The target is a bacterial polymer-forming cytoskeletal protein: MILIRPTRQTNRPPMSDSSYIGIDLKLTGVFHAPGQTVVIAGRFEGEMTAGSVEITKGAVFEGLVRATEMDIAGRFNGVLETDHLNISEQAVVAGEMVAHALSVDAGADISGTVRRKPDQTSSSSS

The starting design is a 65-residue minibinder: PKKIEEEMEISQEGEGPNSLKQLLKLLEYYKKKFEESDEDEKEVEEIINENGSKIPVKIRLRKVN

The predicted pose of the binder on its target:
Amino acid sequence: MILIRPTRQTNRPPMSDSSYIGIDLKLTGVFHAPGQTVVIAGRFEGEMTAGSVEITKGAVFEGLVRATEMDIAGRFNGVLETDHLNISEQAVVAGEMVAHALSVDAGADISGTVRRKPDQTSSSSS
Amino acid sequence: PKKIEEEMEISQEGEGPNSLKQLLKLLEYYKKKFEESDEDEKEVEEIINENGSKIPVKIRLRKVN
Repeated sequence: MILIRPTRQTNRPPMSDSSYIGIDLKLTGVFHAPGQTVVIAGRFEGEMTAGSVEITKGAVFEGLVRATEMDIAGRFNGVLETDHLNISEQAVVAGEMVAHALSVDAGADISGTVRRKPDQTSSSSS
Repeated sequence: PKKIEEEMEISQEGEGPNSLKQLLKLLEYYKKKFEESDEDEKEVEEIINENGSKIPVKIRLRKVN
């Protein structure tokens, strides 16, 4: 009998691993949530590592974030590093943004530095 | 009528990942107990286990107008 080990059911794990930081919550600290989706509707201060991070309208994120995908519709101030960054028309983003791919809706307020995430071992020049 | 301000702070002394879901469940537990109490402020310190790591968590709750 062939051992039936479940293959990864999909290309991605189920998205039921979402965490919600509510509007009346201020969360402070260093959080690691690899492969998870974190939705921030309140205030966050500190460091966050996740699979996906969404900063909703009215939310405030201050500090450092690393994710594979990010969507920002609220306020961000600090340093972000991601593969894919989407910034919605109502967003206010300040600080340093490092992304492999960047999409910015018209109307977004962006200040600071935007850098492209380098490929592996590639040479870069300024 | 009273609104509850919530703060949750964790100290990064453990080496394992912090389970955000478990932390948020813990917050909701204390928030519900706080709503049923006569206290205007509550501070809770809790240590949670995550894959053999112990993570200290501080929760502050305050009723505001």

The site is an exposed target strand and the largely nonpolar surface beside it. The binder's first strand pairs with this edge, its Glu6, Met8 and Ile10 making backbone hydrogen bonds to target Asp24, Lys26 and Thr28. The binder's helix covers the adjoining surface, setting Leu20 against target Ser19, Phe31, Val38 and Met48. Salt bridges join binder Lys3 to target Asp24 and binder Lys21 to target Asp17. All structures and effects on binding described here are computed, not measured.

Each round modifies the parent, the best design so far. In the first, Met8→Phe is predicted to be very harmful. Met8 pairs with target Lys26 and Thr28 and rests its side chain on target Leu27, whereas the variant cannot be placed reliably. A rigid ring may not fit where flexible methionine does.

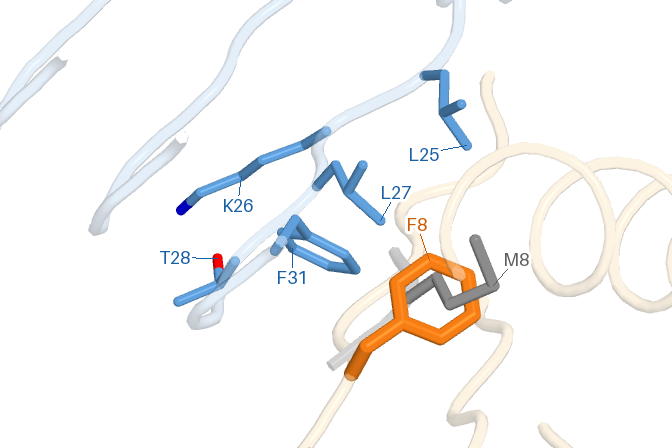
Met8→Phe near target Lys26, Leu27 and Thr28, with the old side chain gray, the new one orange and target residues blue. Each close-up shows one of several predicted models, with close polar atoms joined by dashes; only those that persist from model to model count as bonds in the text.

Round two combines Glu6→Lys, Ile10→Met, Gln12→Tyr and Leu27→Ile, and scores below the parent. The original residues touch target Leu25, Phe31, Val30 and Leu25, respectively. With so much of the interface altered and the new pose uncertain, no single substitution can be blamed.

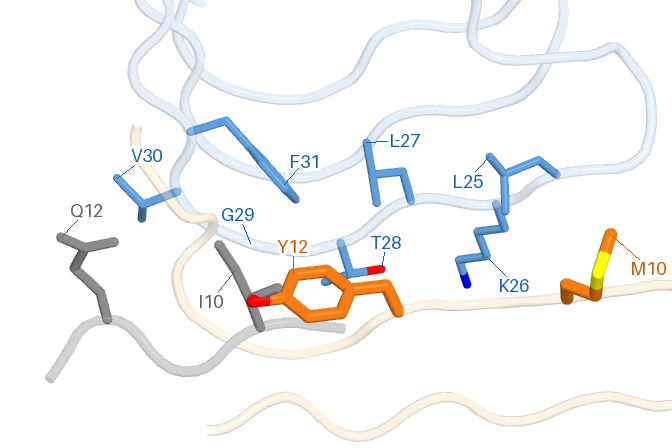
Ile10→Met and Gln12→Tyr, overlaid on the parent's pose along target Leu25 to Phe31.

Leu24→Arg, Val44→Ala and Ile48→Val together are predicted to bind far worse, and yield no dependable pose. Binder Leu24 lies against target Ser19, while the other two positions, on the second strand, have no steady target contact. Either a charge at the interface or looser packing within the binder could be responsible.

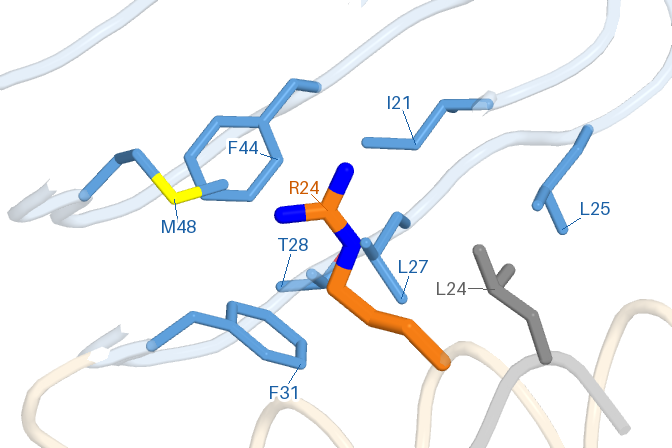
Leu24→Arg, overlaid on the parent's pose, with target Ile21, Leu25, Leu27 and Phe31.

In round four, Leu23→Phe is predicted to be helpful, and the variant becomes the parent. Both side chains reach from the helix to target Phe31. A broader aromatic surface may suit that ring, and the gain comes although binder Lys21 loses a hydrogen bond to the backbone of target Ser16.

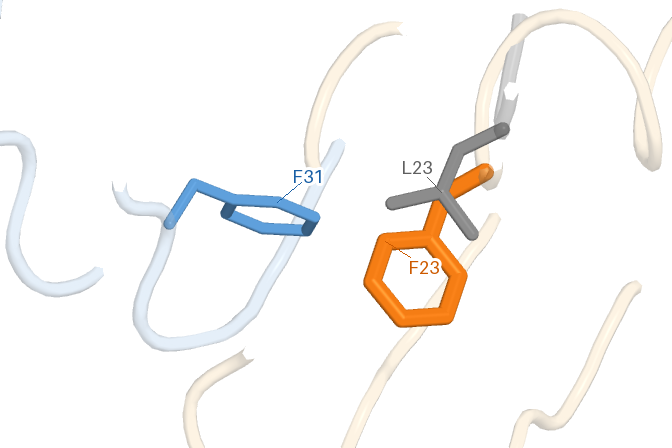
Leu23→Phe beside target Phe31.

The combination of Glu5→Arg, Gly16→Leu, Pro17→Ile and Leu27→Lys is predicted to be strongly deleterious, leaving the binder's placement unresolved. The first three positions have little or no target contact, but binder Leu27 meets target Leu25. Putting a charge into that nonpolar contact is one plausible cost, and losing a flexible loop glycine is another.

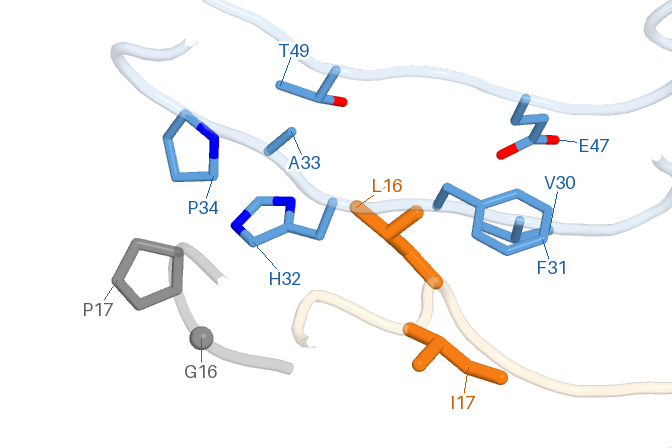
Pro17→Ile and Gly16→Leu, overlaid on the parent's pose near target Val30 to Pro34.

Glu9→Arg, alone in round six, scores far below the parent. Glu9 leans on target Thr28 from the pairing strand, and arginine both lengthens the side chain and reverses its charge. Without a trustworthy model of the variant complex, the contacts do not show which matters.

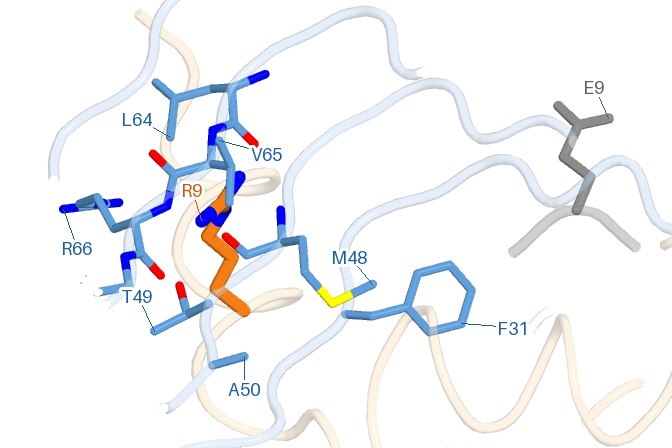
Glu9→Arg, overlaid on the parent's pose, with target Phe31, Met48 and Arg66 among the residues drawn.

With Asn18→Val, the design is predicted to bind worse. The loop asparagine has no lasting target contact, whereas valine makes backbone hydrogen bonds to target Val30 and His32 and touches Phe31. However, the pose shifts. Binder Met8 replaces Glu6 as the backbone partner of target Asp24, and the Lys3 salt bridge disappears as one forms between binder Glu7 and target Arg43. The new contacts apparently do not repay those lost.

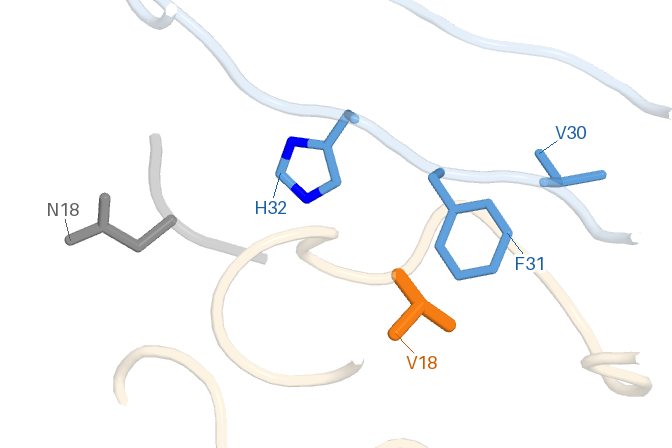
Asn18→Val near target Val30, Phe31 and His32, with the parent overlaid on the new pose.

Round eight, Leu24→Asn, is predicted to be very harmful. In this parent Leu24 only grazes target Ser19, Tyr20 and Leu25, so its contacts hardly explain why the variant lacks a reliable pose. Asparagine is polar and a poor helix former, and may unsettle the binder's helix.

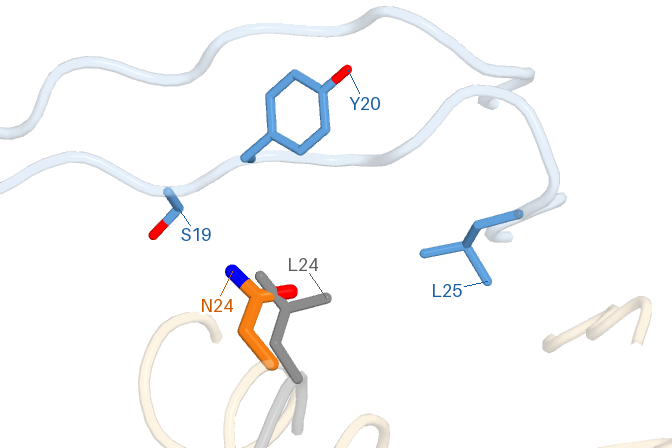
Leu24→Asn, overlaid on the parent's pose beside target Ser19, Tyr20 and Leu25.

Ser19→Asp in the binder's loop scores far below the parent. The serine merely brushes target His32, and no convincing complex emerges with aspartate. A charge next to binder Leu20 may be hard to accommodate, but the contacts leave the cause open.

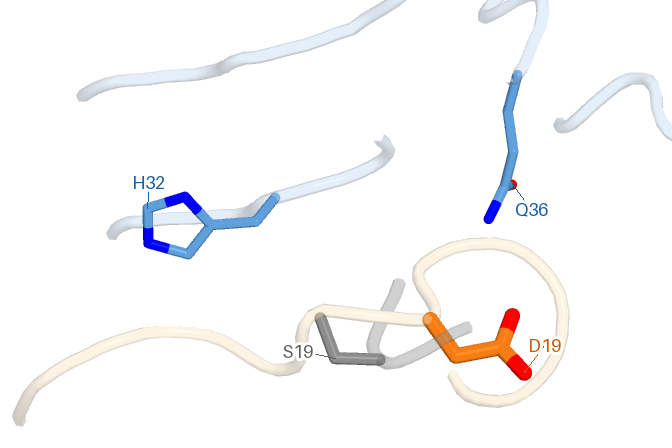
Binder Ser19→Asp near target His32 and Gln36.

Round ten joins Glu6→Ala, Pro17→Ile and Phe23→Leu, a set that is predicted to be beneficial and is carried forward. Where proline scarcely reaches target His32, Ile17 makes backbone hydrogen bonds to target Val30 and His32 and lies against Phe31. Unlike proline, isoleucine has an amide hydrogen to donate, which may allow this pairing. Ala6 keeps its backbone bonds but loses contact with target Leu25, and the restored Leu23 still meets target Phe31. Elsewhere, binder Gln12 and Glu15 gain contacts with target Val30 and His32, while Leu20 loses target Ala33 and Met48. The benefit cannot be assigned to one substitution.

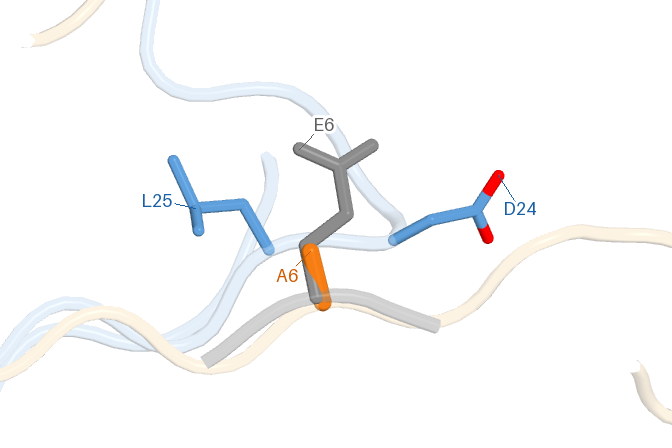
Glu6→Ala beside target Asp24 and Leu25.

A variant bearing Ser11→Trp, Gln12→Phe, Leu24→Lys and Ile59→Asn is predicted to bind far worse, with no well-defined pose. In the parent, Gln12 covers target Gly29 and Val30, Leu24 touches target Ser19, and the other two make no steady contact. The result fits a preference for leucine at position 24, although bulky rings on the first strand or a polar residue on the third could contribute.

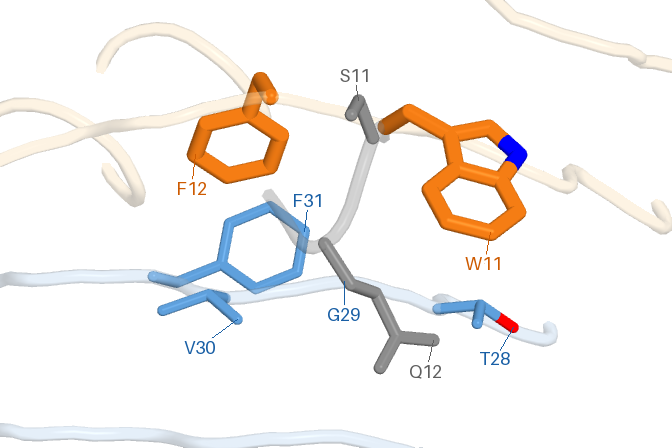
Gln12→Phe and Ser11→Trp, overlaid on the parent's pose along target Thr28 to Phe31.

In round twelve, the design with Ala6→Glu, Ile10→Val, Asn18→Asp and Pro56→Phe scores above the parent and replaces it. Glu6 regains target Leu25, and the smaller Val10 preserves both the backbone bond to target Thr28 and the contact with Phe31. Asp18 stays against target His32 and adds a hydrogen bond to Gln36, whose amide suits a carboxylate. Position 56, on the third strand, has no steady target contact before or after. The Lys3 salt bridge returns, as does Leu20's contact with target Met48. Binder Gln12, Glu15 and Ile17 give up contacts with target Val30, His32 and Phe31, respectively. Again, the credit belongs to the set.

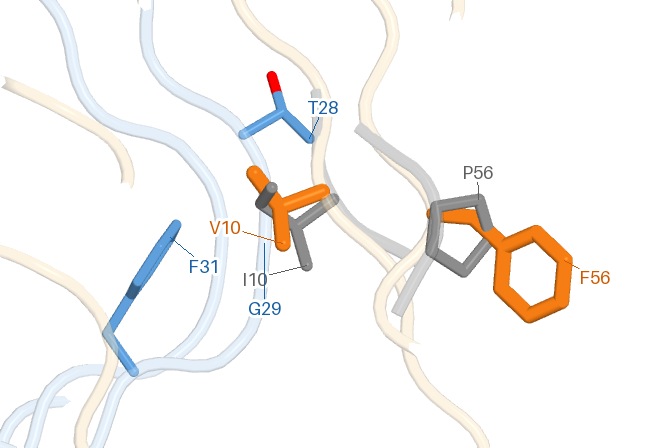
Ile10→Val and Pro56→Phe, with target Thr28, Gly29 and Phe31.

Together, Glu6→Ala, Glu7→Lys, Leu20→Ser and Leu24→Arg are predicted to be strongly deleterious, and the binder has no dependable placement. Glu7 only skims target Leu25 and Lys26, and Ala6 appears in an earlier parent, so suspicion falls on the helix. Serine is probably too small and polar to replace Leu20 against target Phe31, Val38 and Met48, and position 24 again loses its leucine.

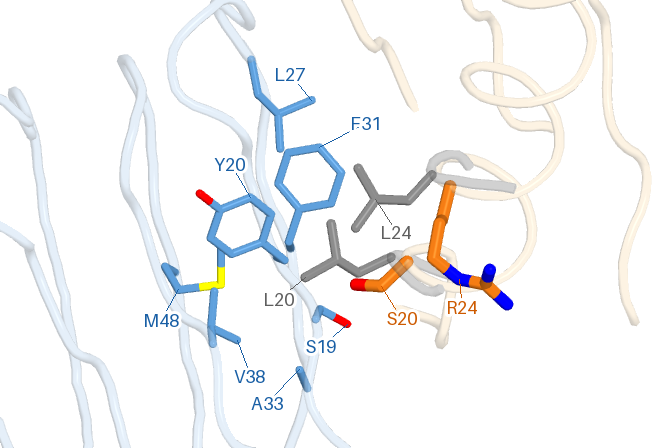
Leu20→Ser and Leu24→Arg, overlaid on the parent's pose near target Ser19, Phe31, Val38 and Met48.

Glu5→Val is predicted to be neutral, and the parent stands. Either residue makes only glancing contact with target Asp24, suggesting that this strand position is peripheral. Binder Lys21 gains a hydrogen bond to the backbone of target Asp17, without evident benefit.

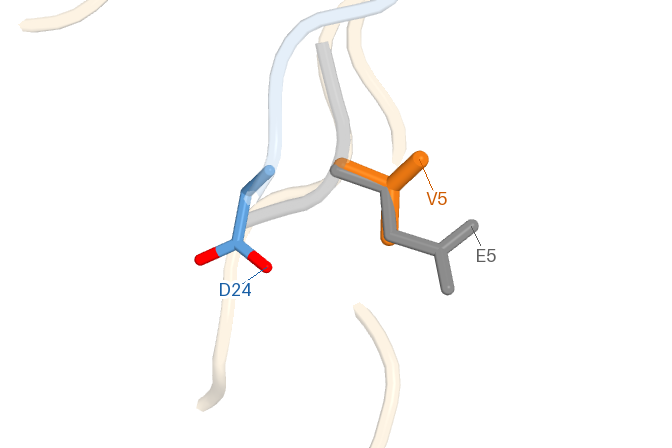
Glu5→Val beside target Asp24.

Round fifteen, with Glu7→Val, Val10→Leu and Lys21→His, scores far below the parent and gives no reliable pose. Glu7 has little contact to lose, but leucine favors strands less than valine and may fit differently against target Phe31. Histidine, shorter and mostly uncharged, is unlikely to sustain Lys21's salt bridge to target Asp17. These effects cannot be separated.

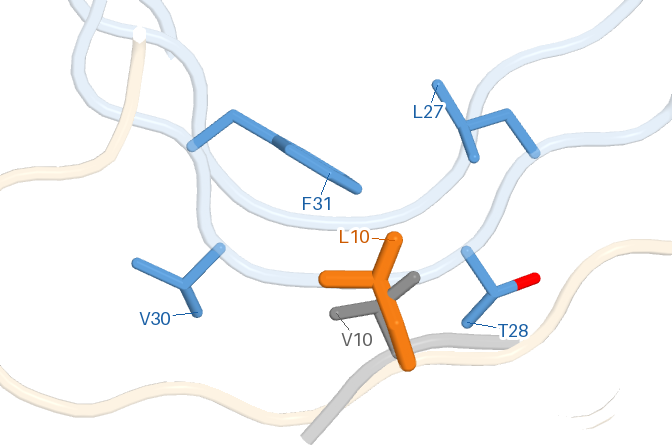
Val10→Leu, overlaid on the parent's pose near target Leu27, Thr28, Val30 and Phe31.

Glu6→Pro is predicted to be very harmful. Proline touches target Asp24 and Leu25 and keeps the backbone bond to Lys26, but the backbone bond to Asp24 is gone. Its lack of an amide hydrogen is the likely cause, and a new contact between binder Glu7 and target Lys26 does not compensate.

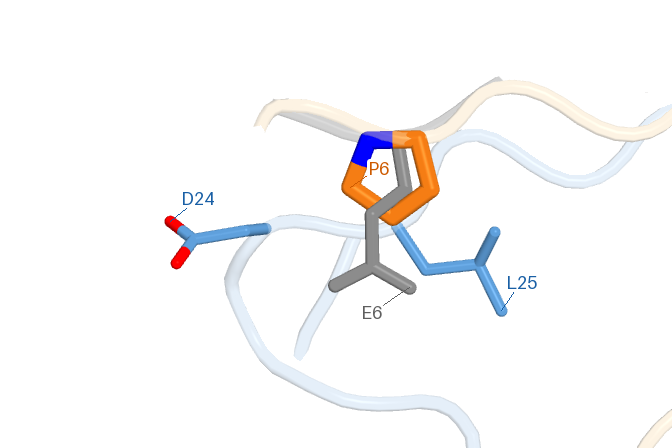
Glu6→Pro beside target Asp24 and Leu25.

The best design comes from round twelve, has a confidently modelled interface and is predicted to bind far better than the start. It carries Ile10→Val, Pro17→Ile, Asn18→Asp and Pro56→Phe: PKKIEEEMEVSQEGEGIDSLKQLLKLLEYYKKKFEESDEDEKEVEEIINENGSKIFVKIRLRKVN

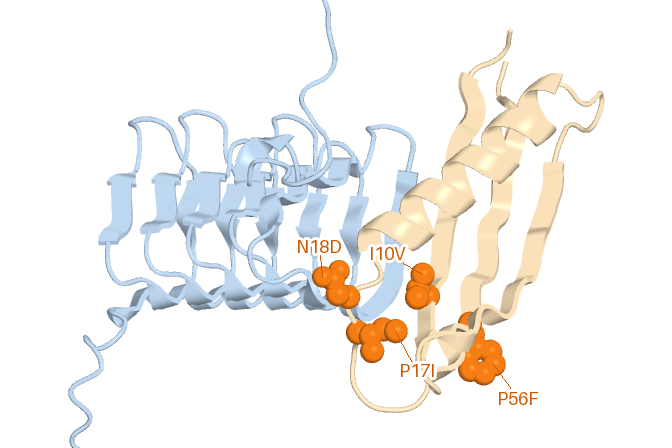
The final complex, with the target pale blue, the binder pale orange and side chains that differ from the start as orange spheres.

The predictions favor a binder that pairs with the target's strand edge through the backbone of positions 6, 8 and 10, with flexible methionine at 8, glutamate at 9 and a β-branched residue at 10. Its helix should offer leucines at 20, 24 and 27, and leucine or phenylalanine at 23, to the surface around target Phe31 and Leu25. Lysines at 3 and 21 complement the target's flanking aspartates, and the loop's Ile17 and Asp18 are favored, though only as parts of combined changes. The predictions argue against proline at 6, phenylalanine at 8, arginine at 9, aspartate at 19, polar residues on the helix's contact face, and new loop contacts that come at the price of shifting the strand pairing.